# Shaping a minibinder against RsfS

A tryptophan on a β-strand offers its broad ring to the binder at this site on RsfS, a ribosomal silencing factor from Alphaproteobacteria. Around it lie neighboring strands, loops and a helical stretch rich in aromatic side chains.

Target sequence: MSINTEGRKADTPGQSPVESSQPGHASTEALEELIVAALEDDKAEDIVAIDLSGKSSVTDTMIIASGRSNRHVGAIADHVIRKLKEEGHGSAKVEGLKTCDWVLIDAGDVVVHLFRPEVRDFYDLEKMWSVSPDSLS

Starting 76-residue minibinder: MKEVFEKYFKEFKNAKTLIDKLKAIVEAINYFIDNPDSKKYLKDFYLKVKKEAKKLTGMAKKIVFLYLEFAKMYLN

Computed backbone of the complex, before any changes:
């Protein structure tokens, strides 16, 4: 069971079989898979990956997931960081571990957001990054 | 409306952590989404945050600019 497509596709509408001509995107796919697997191993909830290619010049993918408690959020974050280091991706930069209601992990081409569910619902980042601005007015 | 964005900019500028800076940005954008007539105040907020964000370095600069890119999409 080395491939987990369910974590990538959870609640994500609209598959697009697009030709990939971006070398960074192919590298991003492997990094994304590693992070999603770590999240699933620690039972992170509602894992969503948002493709930012074409929308952002800063990063390629935003991953969002939830933890059931502040302690669980912290444990998930620690595991992701250890897996990134173990797999040769270096030391990711991390913010938010003191409170664990919102933790950021900057893995370069992938940025991970870990939330308590109520904090996630309040800030609603999926809507902000998934929706065309033209449909808002 | 103006005073809401002035509050969020003050919160952004005074925040001691990256997470608290992002909370201010996201709350400002969410206020705009709920109050579209405030677009000119979001634009003023965006420009002020962008000016301050140029002074940041490392992860903080990267992530603040990531969120500014999304705000910019609402402003044309």
């Amino acid at each position: 069971m080395s491939i987990n497509t369910e974590g990538r596709k959870a609640d994500t509408p609209g598959q697009s079989p697009v030709e990939s001509s971006q070398p960074g995107h192919a590298s991003t796919e492997a990094l994304e898979e590693l992070i999603v697997a770590a999240l699933e191993d620690d039972k992170a909830e509602d894992i969503v990956a948002i493709d930012l290619s074409g929308k952002s010049s800063v990063t390629d993918t935003m991953i969002i997931a939830s933890g059931r408690s502040n302690r669980h959020v912290g444990a998930i974050a620690d595991h992701v960081i250890r897996k990134l280091k173990e797999e040769g991706h270096g030391s990711a930069k991390v913010e938010g571990l003191k409170t664990c209601d919102w933790v950021l992990i900057d893995a370069g081409d992938v940025v991970v957001h870990l939330f308590r569910p109520e904090v996630r619902d309040f800030y609603d980042l999926e809507k902000m990054w998934s929706v065309s601005p033209d449909s808002l007015s | 409306m103006k005073e809401v964005f002035e509050k969020y900019f003050k919160e952004f500028k005074n925040a001691k952590t990256l997470i608290d800076k992002l909370k201010a940005i996201v709350e400002a954008i969410n206020y705009f989404i709920d109050n579209p007539d405030s677009k000119k105040y979001l634009k003023d907020f965006y420009l002020k945050v962008k000016k301050e964000a140029k002074k940041l370095t490392g992860m903080a600069k990267k992530i603040v600019f990531l969120y500014l890119e999304f705000a910019k999409m609402y402003l044309n």

The binder meets this surface with helices 2 and 4. Each candidate adds mutations to the incumbent, the best design so far, and is compared with it. All structures and binding effects here are computed, and only experiments could confirm them. Labels such as W102 refer to the target unless marked as the binder's; mutated positions are always the binder's.

## Helix 2 and the aromatic patch

In this binder, V to I at position 26 is predicted to leave binding essentially unchanged. Isoleucine keeps valine's contacts with Y123, L125 and M128 and also reaches W102. The extra carbon fits but brings no clear advantage, so valine stays.

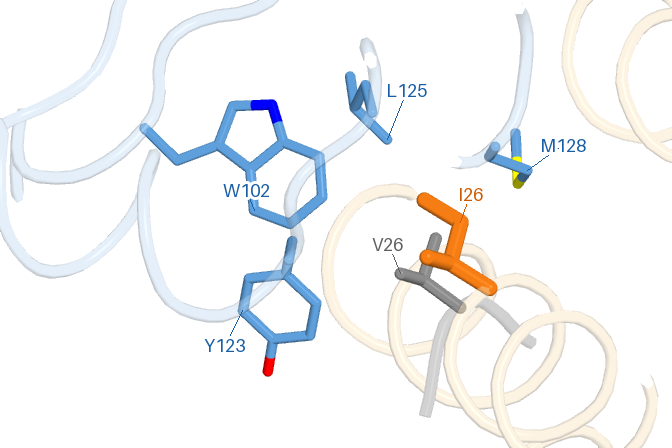
V to I at position 26 beside W102, Y123, L125 and M128, with the old side chain gray, the new one orange and the target's residues blue. Each close-up shows one of several predicted models, with close polar atoms joined by dashes; the text goes by what most predictions agree on, which may be fewer bonds.

If N to Q at position 30 and K to D at position 48 go ahead, the incumbent is expected to be outperformed. Asparagine hydrogen-bonds to the backbone of Y123, while the longer glutamine reaches that of F122 too. Position 48, on helix 3, makes no lasting target contact either way, so glutamine is the likelier cause, though neither is tested alone. Both are kept.

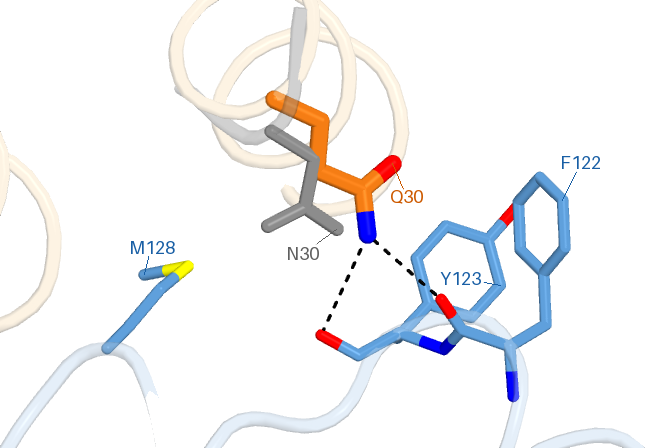
N to Q at position 30, with F122, Y123 and M128.

## Across the strands

M to K at position 59 with Y to K at position 67 appears, in the model, to compromise binding severely. On helix 4, methionine lies across K93, V94, E95, L104 and D106, and tyrosine hydrogen-bonds to H113. With the lysines the pose shifts, and of these partners only D106 is retained. Charges probably suit these largely nonpolar surroundings poorly.

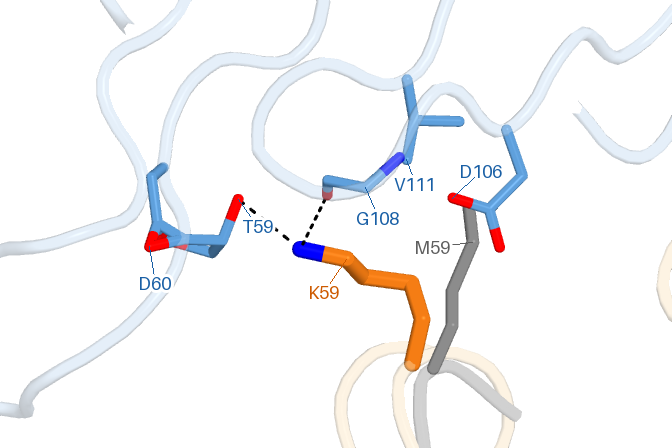
M to K at position 59 near T59, D106, G108 and V111, with the old binder laid onto the new pose.

In this binder, I to L at position 19 with Q to V at position 30 sharply reduces predicted binding. Leucine touches W102 and L104 just as isoleucine does. Valine rests against D124 but cannot hydrogen-bond to the backbone of F122 and Y123, which may be the main cost.

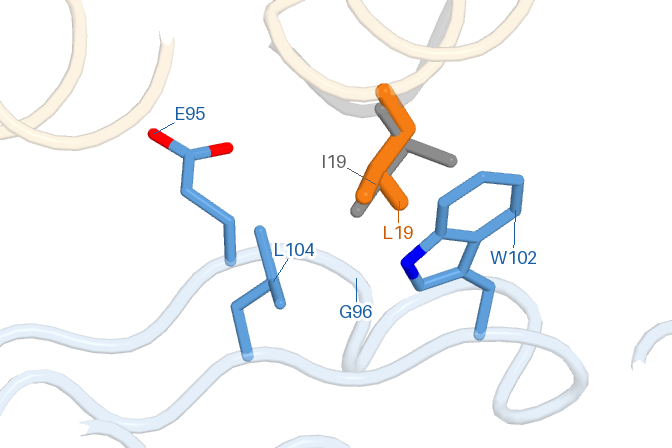
I to L at position 19, with E95, G96, W102 and L104.

## Helix 4 between the loops and W129

If F to L at position 70 goes ahead, the candidate is expected to bind better than the incumbent. Leucine stays against M128 and W129 and gives up M62. The contacts do not explain the gain, though a smaller side chain may settle more easily here. Leucine is carried forward.

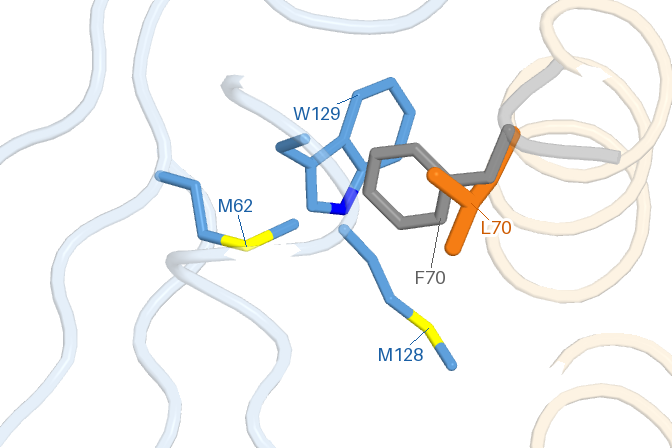
F to L at position 70, with M62, M128 and W129.

The next candidate combines I to S at position 63, Y to F at position 67 and E to S at position 69, and appears to weaken modelled binding. Position 63 loses its nonpolar contact with V111, phenylalanine lacks the hydroxyl that bonds to H113, and the short serine at 69 abandons the hydrogen bonds to S56 and S57. Any of these losses could be responsible.

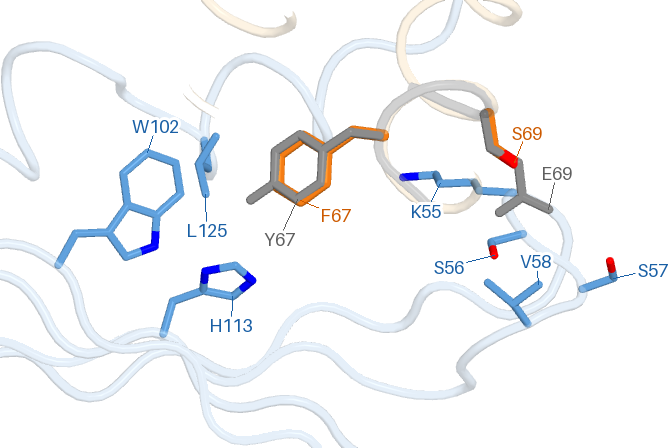
Y to F at position 67 and E to S at position 69, with S56, S57, H113 and L125.

In this binder, M to Y at position 59, L to I at position 66 and L to Y at position 70 together greatly reduce predicted binding. Tyrosine at 59 hydrogen-bonds to E95 but leaves V94 and L104. Isoleucine keeps the same partners, and tyrosine at 70 adds bonds to the backbone of M128 and V131. New hydrogen bonds may not repay the fitting of rigid rings where flexible side chains sat.

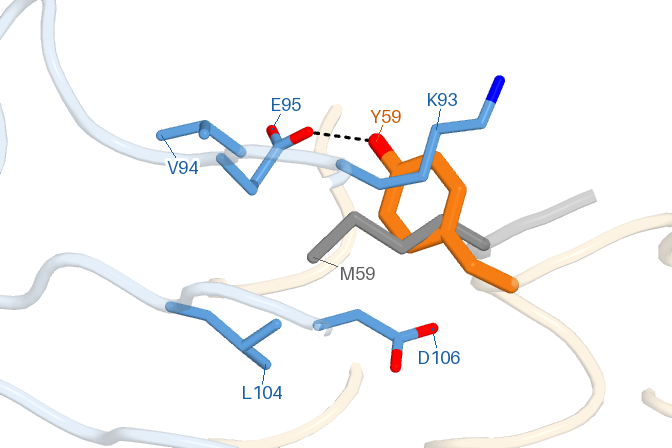
M to Y at position 59, with K93, V94, E95, L104 and D106.

If K to E at position 23 and L to F at position 66 go ahead, the incumbent is expected to remain the better binder. Glutamate still lies against W102 and Y123 but forfeits the salt bridge to D101. Phenylalanine adds L52, S56 and M62 to leucine's partners V58, T59 and W129, which could reflect crowding rather than a better fit.

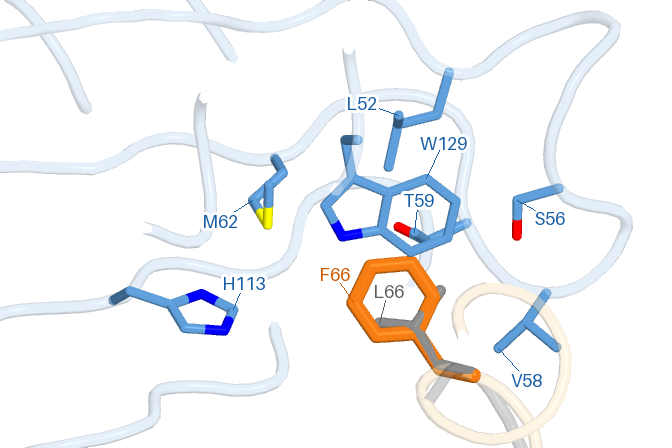
L to F at position 66, with L52, S56, V58, T59, M62 and W129.

## Around Y123 and the V58 loop

L to R at position 18, E to W at position 27 and L to V at position 70 appear to compromise computed binding badly. Arginine forms a salt bridge with E95 but leaves L104, and tryptophan loses glutamate's hydrogen bond to Y123. Valine still touches M128 and W129, though it may fill the space less well and is less suited to a helix. The causes cannot be separated here.

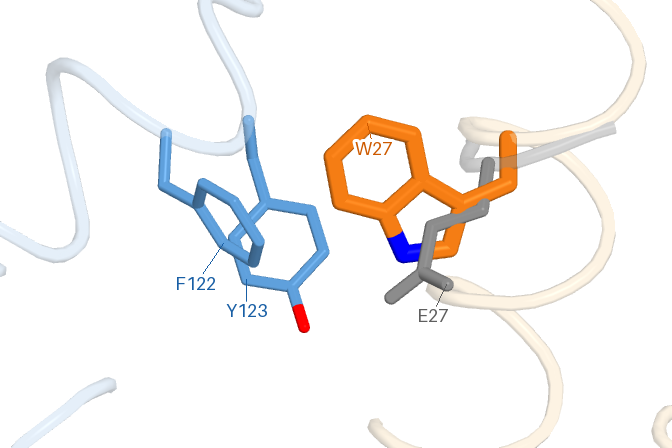
E to W at position 27, with F122 and Y123.

In this binder, K to E at position 23 with F to I at position 65 makes little predicted difference and is not adopted. The D101 salt bridge disappears again, while isoleucine sits against V58, which phenylalanine only grazes. Unless these effects cancel, the bridge is dispensable, pointing to phenylalanine at 66 as the earlier problem.

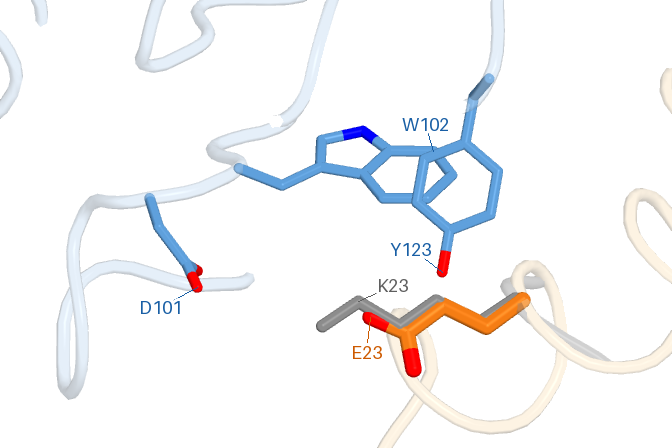
K to E at position 23, with D101, W102 and Y123.

If V to I at position 26, K to H at position 62 and M to L at position 73 go ahead, the incumbent is predicted to be surpassed. Isoleucine again reaches W102. Histidine trades lysine's salt bridge with D106 for hydrogen bonds to D106, T59 and the V58 backbone. Leucine extends methionine's contact with W129 to K55, V131 and P133. Since isoleucine alone was neutral, the gain probably involves 62, 73 or both. All three are kept.

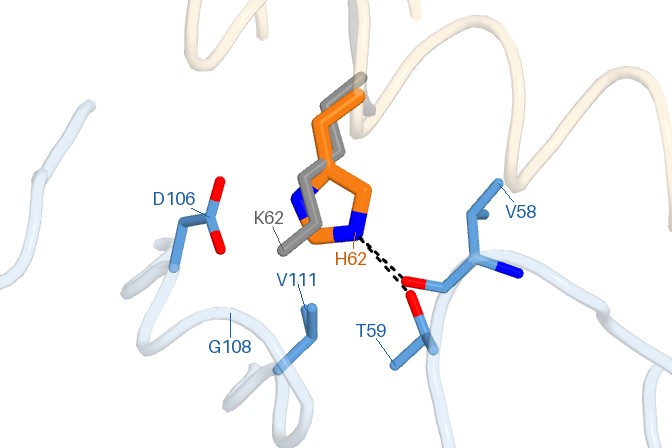
K to H at position 62, with V58, T59, D106 and G108.

I to Y at position 26 appears to lower modelled affinity. Tyrosine bonds to the F122 backbone but leaves W102 and L125, and the binder's E27 and Q30 lose hydrogen bonds. A spot that accepts valine or isoleucine seems too tight for this ring.

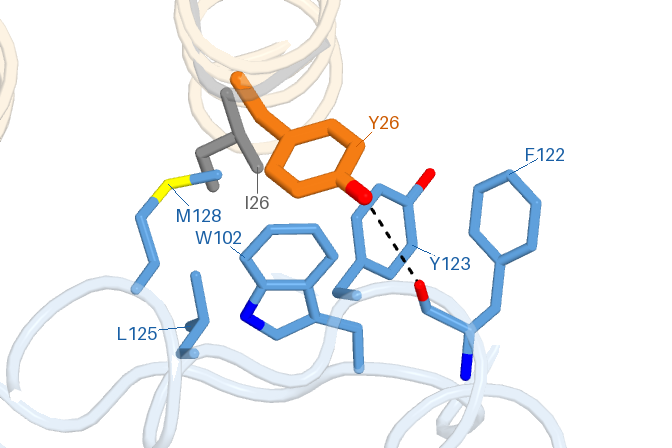
I to Y at position 26, with W102, F122, Y123, L125 and M128.

## The center and rims of the site

In this binder, Y to W at position 67, L to V at position 73 and Y to I at position 74 cut predicted binding steeply. Tryptophan loses tyrosine's hydrogen bonds to H113 and W129. Valine merely brushes K55, and isoleucine drops tyrosine's contacts with M128, V131 and L136. The end of helix 4 thus loses much of its hold, probably because the shorter side chains fall short.

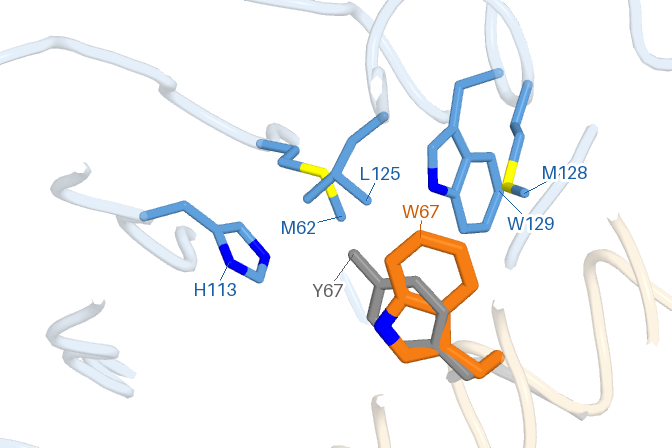
Y to W at position 67, with M62, H113, L125, M128 and W129.

If I to R at position 19 goes ahead, the incumbent is expected to keep its lead. Arginine gains a salt bridge to D101 and hydrogen bonds to T99 and the W102 backbone. However, the binder's K23 leaves W102 and its E27 leaves Y123, so the new polar contacts seem to come at the neighbors' expense.

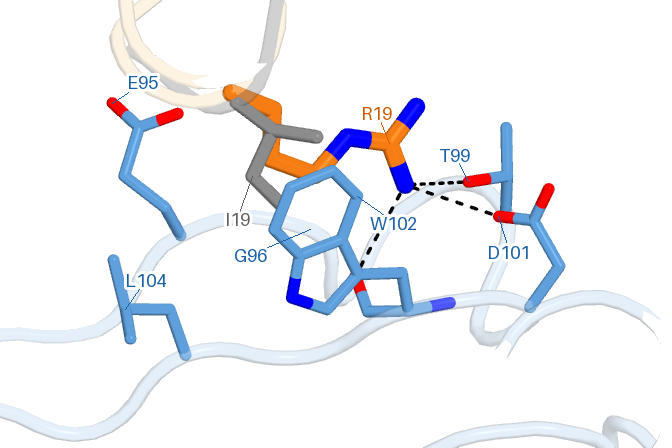
I to R at position 19, with E95, T99, D101 and W102.

H to N at position 62 with E to W at position 69 appears to damage predicted binding heavily. Asparagine scarcely reaches D106 and loses histidine's hydrogen bonds. Tryptophan leans on K55 and W129 in place of bonding to S56 and S57. Both polar attachments to this loop vanish, plausibly explaining the drop.

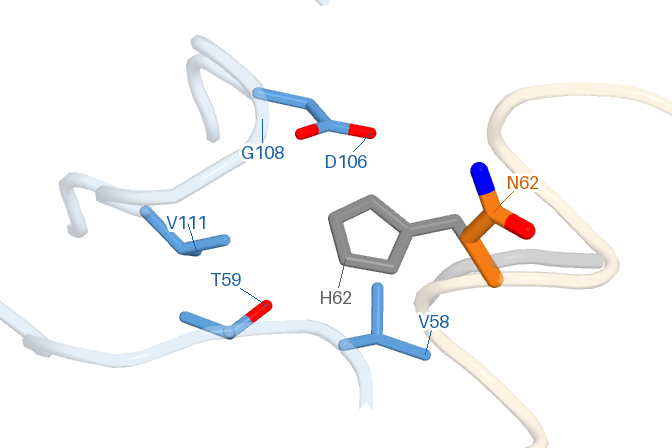
H to N at position 62, with V58, T59, D106 and G108.

In this binder, L to A at position 18 with E to W at position 27 leaves expected binding about level, and the incumbent stays. Alanine gives up side-chain contact with E95 and L104, while its backbone bonds to E95. Tryptophan only skims F122 and Y123. Both positions seem tolerant, suggesting that arginine at 18 or valine at 70 drove the earlier loss involving this tryptophan.

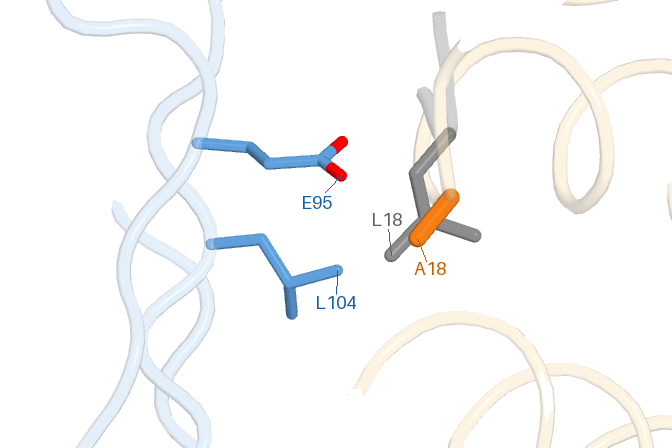
L to A at position 18, with E95 and L104.

## What RsfS asks of a binder

The best design carries I26, Q30, D48, H62, L70 and L73 in place of the starting residues. It is predicted to bind far better than the start, with a confidently modelled interface.

Final sequence: MKEVFEKYFKEFKNAKTLIDKLKAIIEAIQYFIDNPDSKKYLKDFYLDVKKEAKKLTGMAKHIVFLYLELAKLYLN

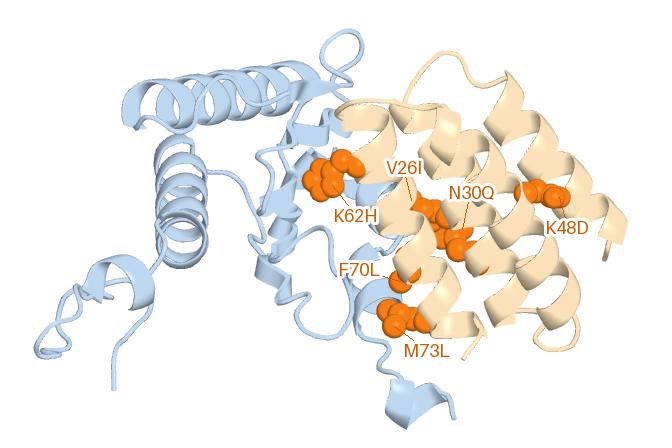
The final complex, with the target pale blue, the binder pale orange and side chains that differ from the start as orange spheres.

The predictions favor moderately sized nonpolar side chains in the binder's contact face: isoleucine at 19 against W102, valine or isoleucine at 26, methionine at 59 and isoleucine at 63 over the strands, and leucines at 66, 70 and 73 around W129.

They also favor well-placed hydrogen bonds from the binder: Q30 to the backbone of F122 and Y123, H62 to the V58 loop and D106, Y67 to H113, E69 to S56 and S57, and Y74 to the M128 backbone. Most of these preferences come from combined mutations, so individual contributions remain uncertain.

Binder positions 18, 23, 27 and 65 look more forgiving. The models argue against bulky rings at 26, 59, 66 and 70, positive charges at 19, 59 and 67, and shortening the side chains that make those hydrogen bonds. Added contacts count for little when they disturb the fit around them.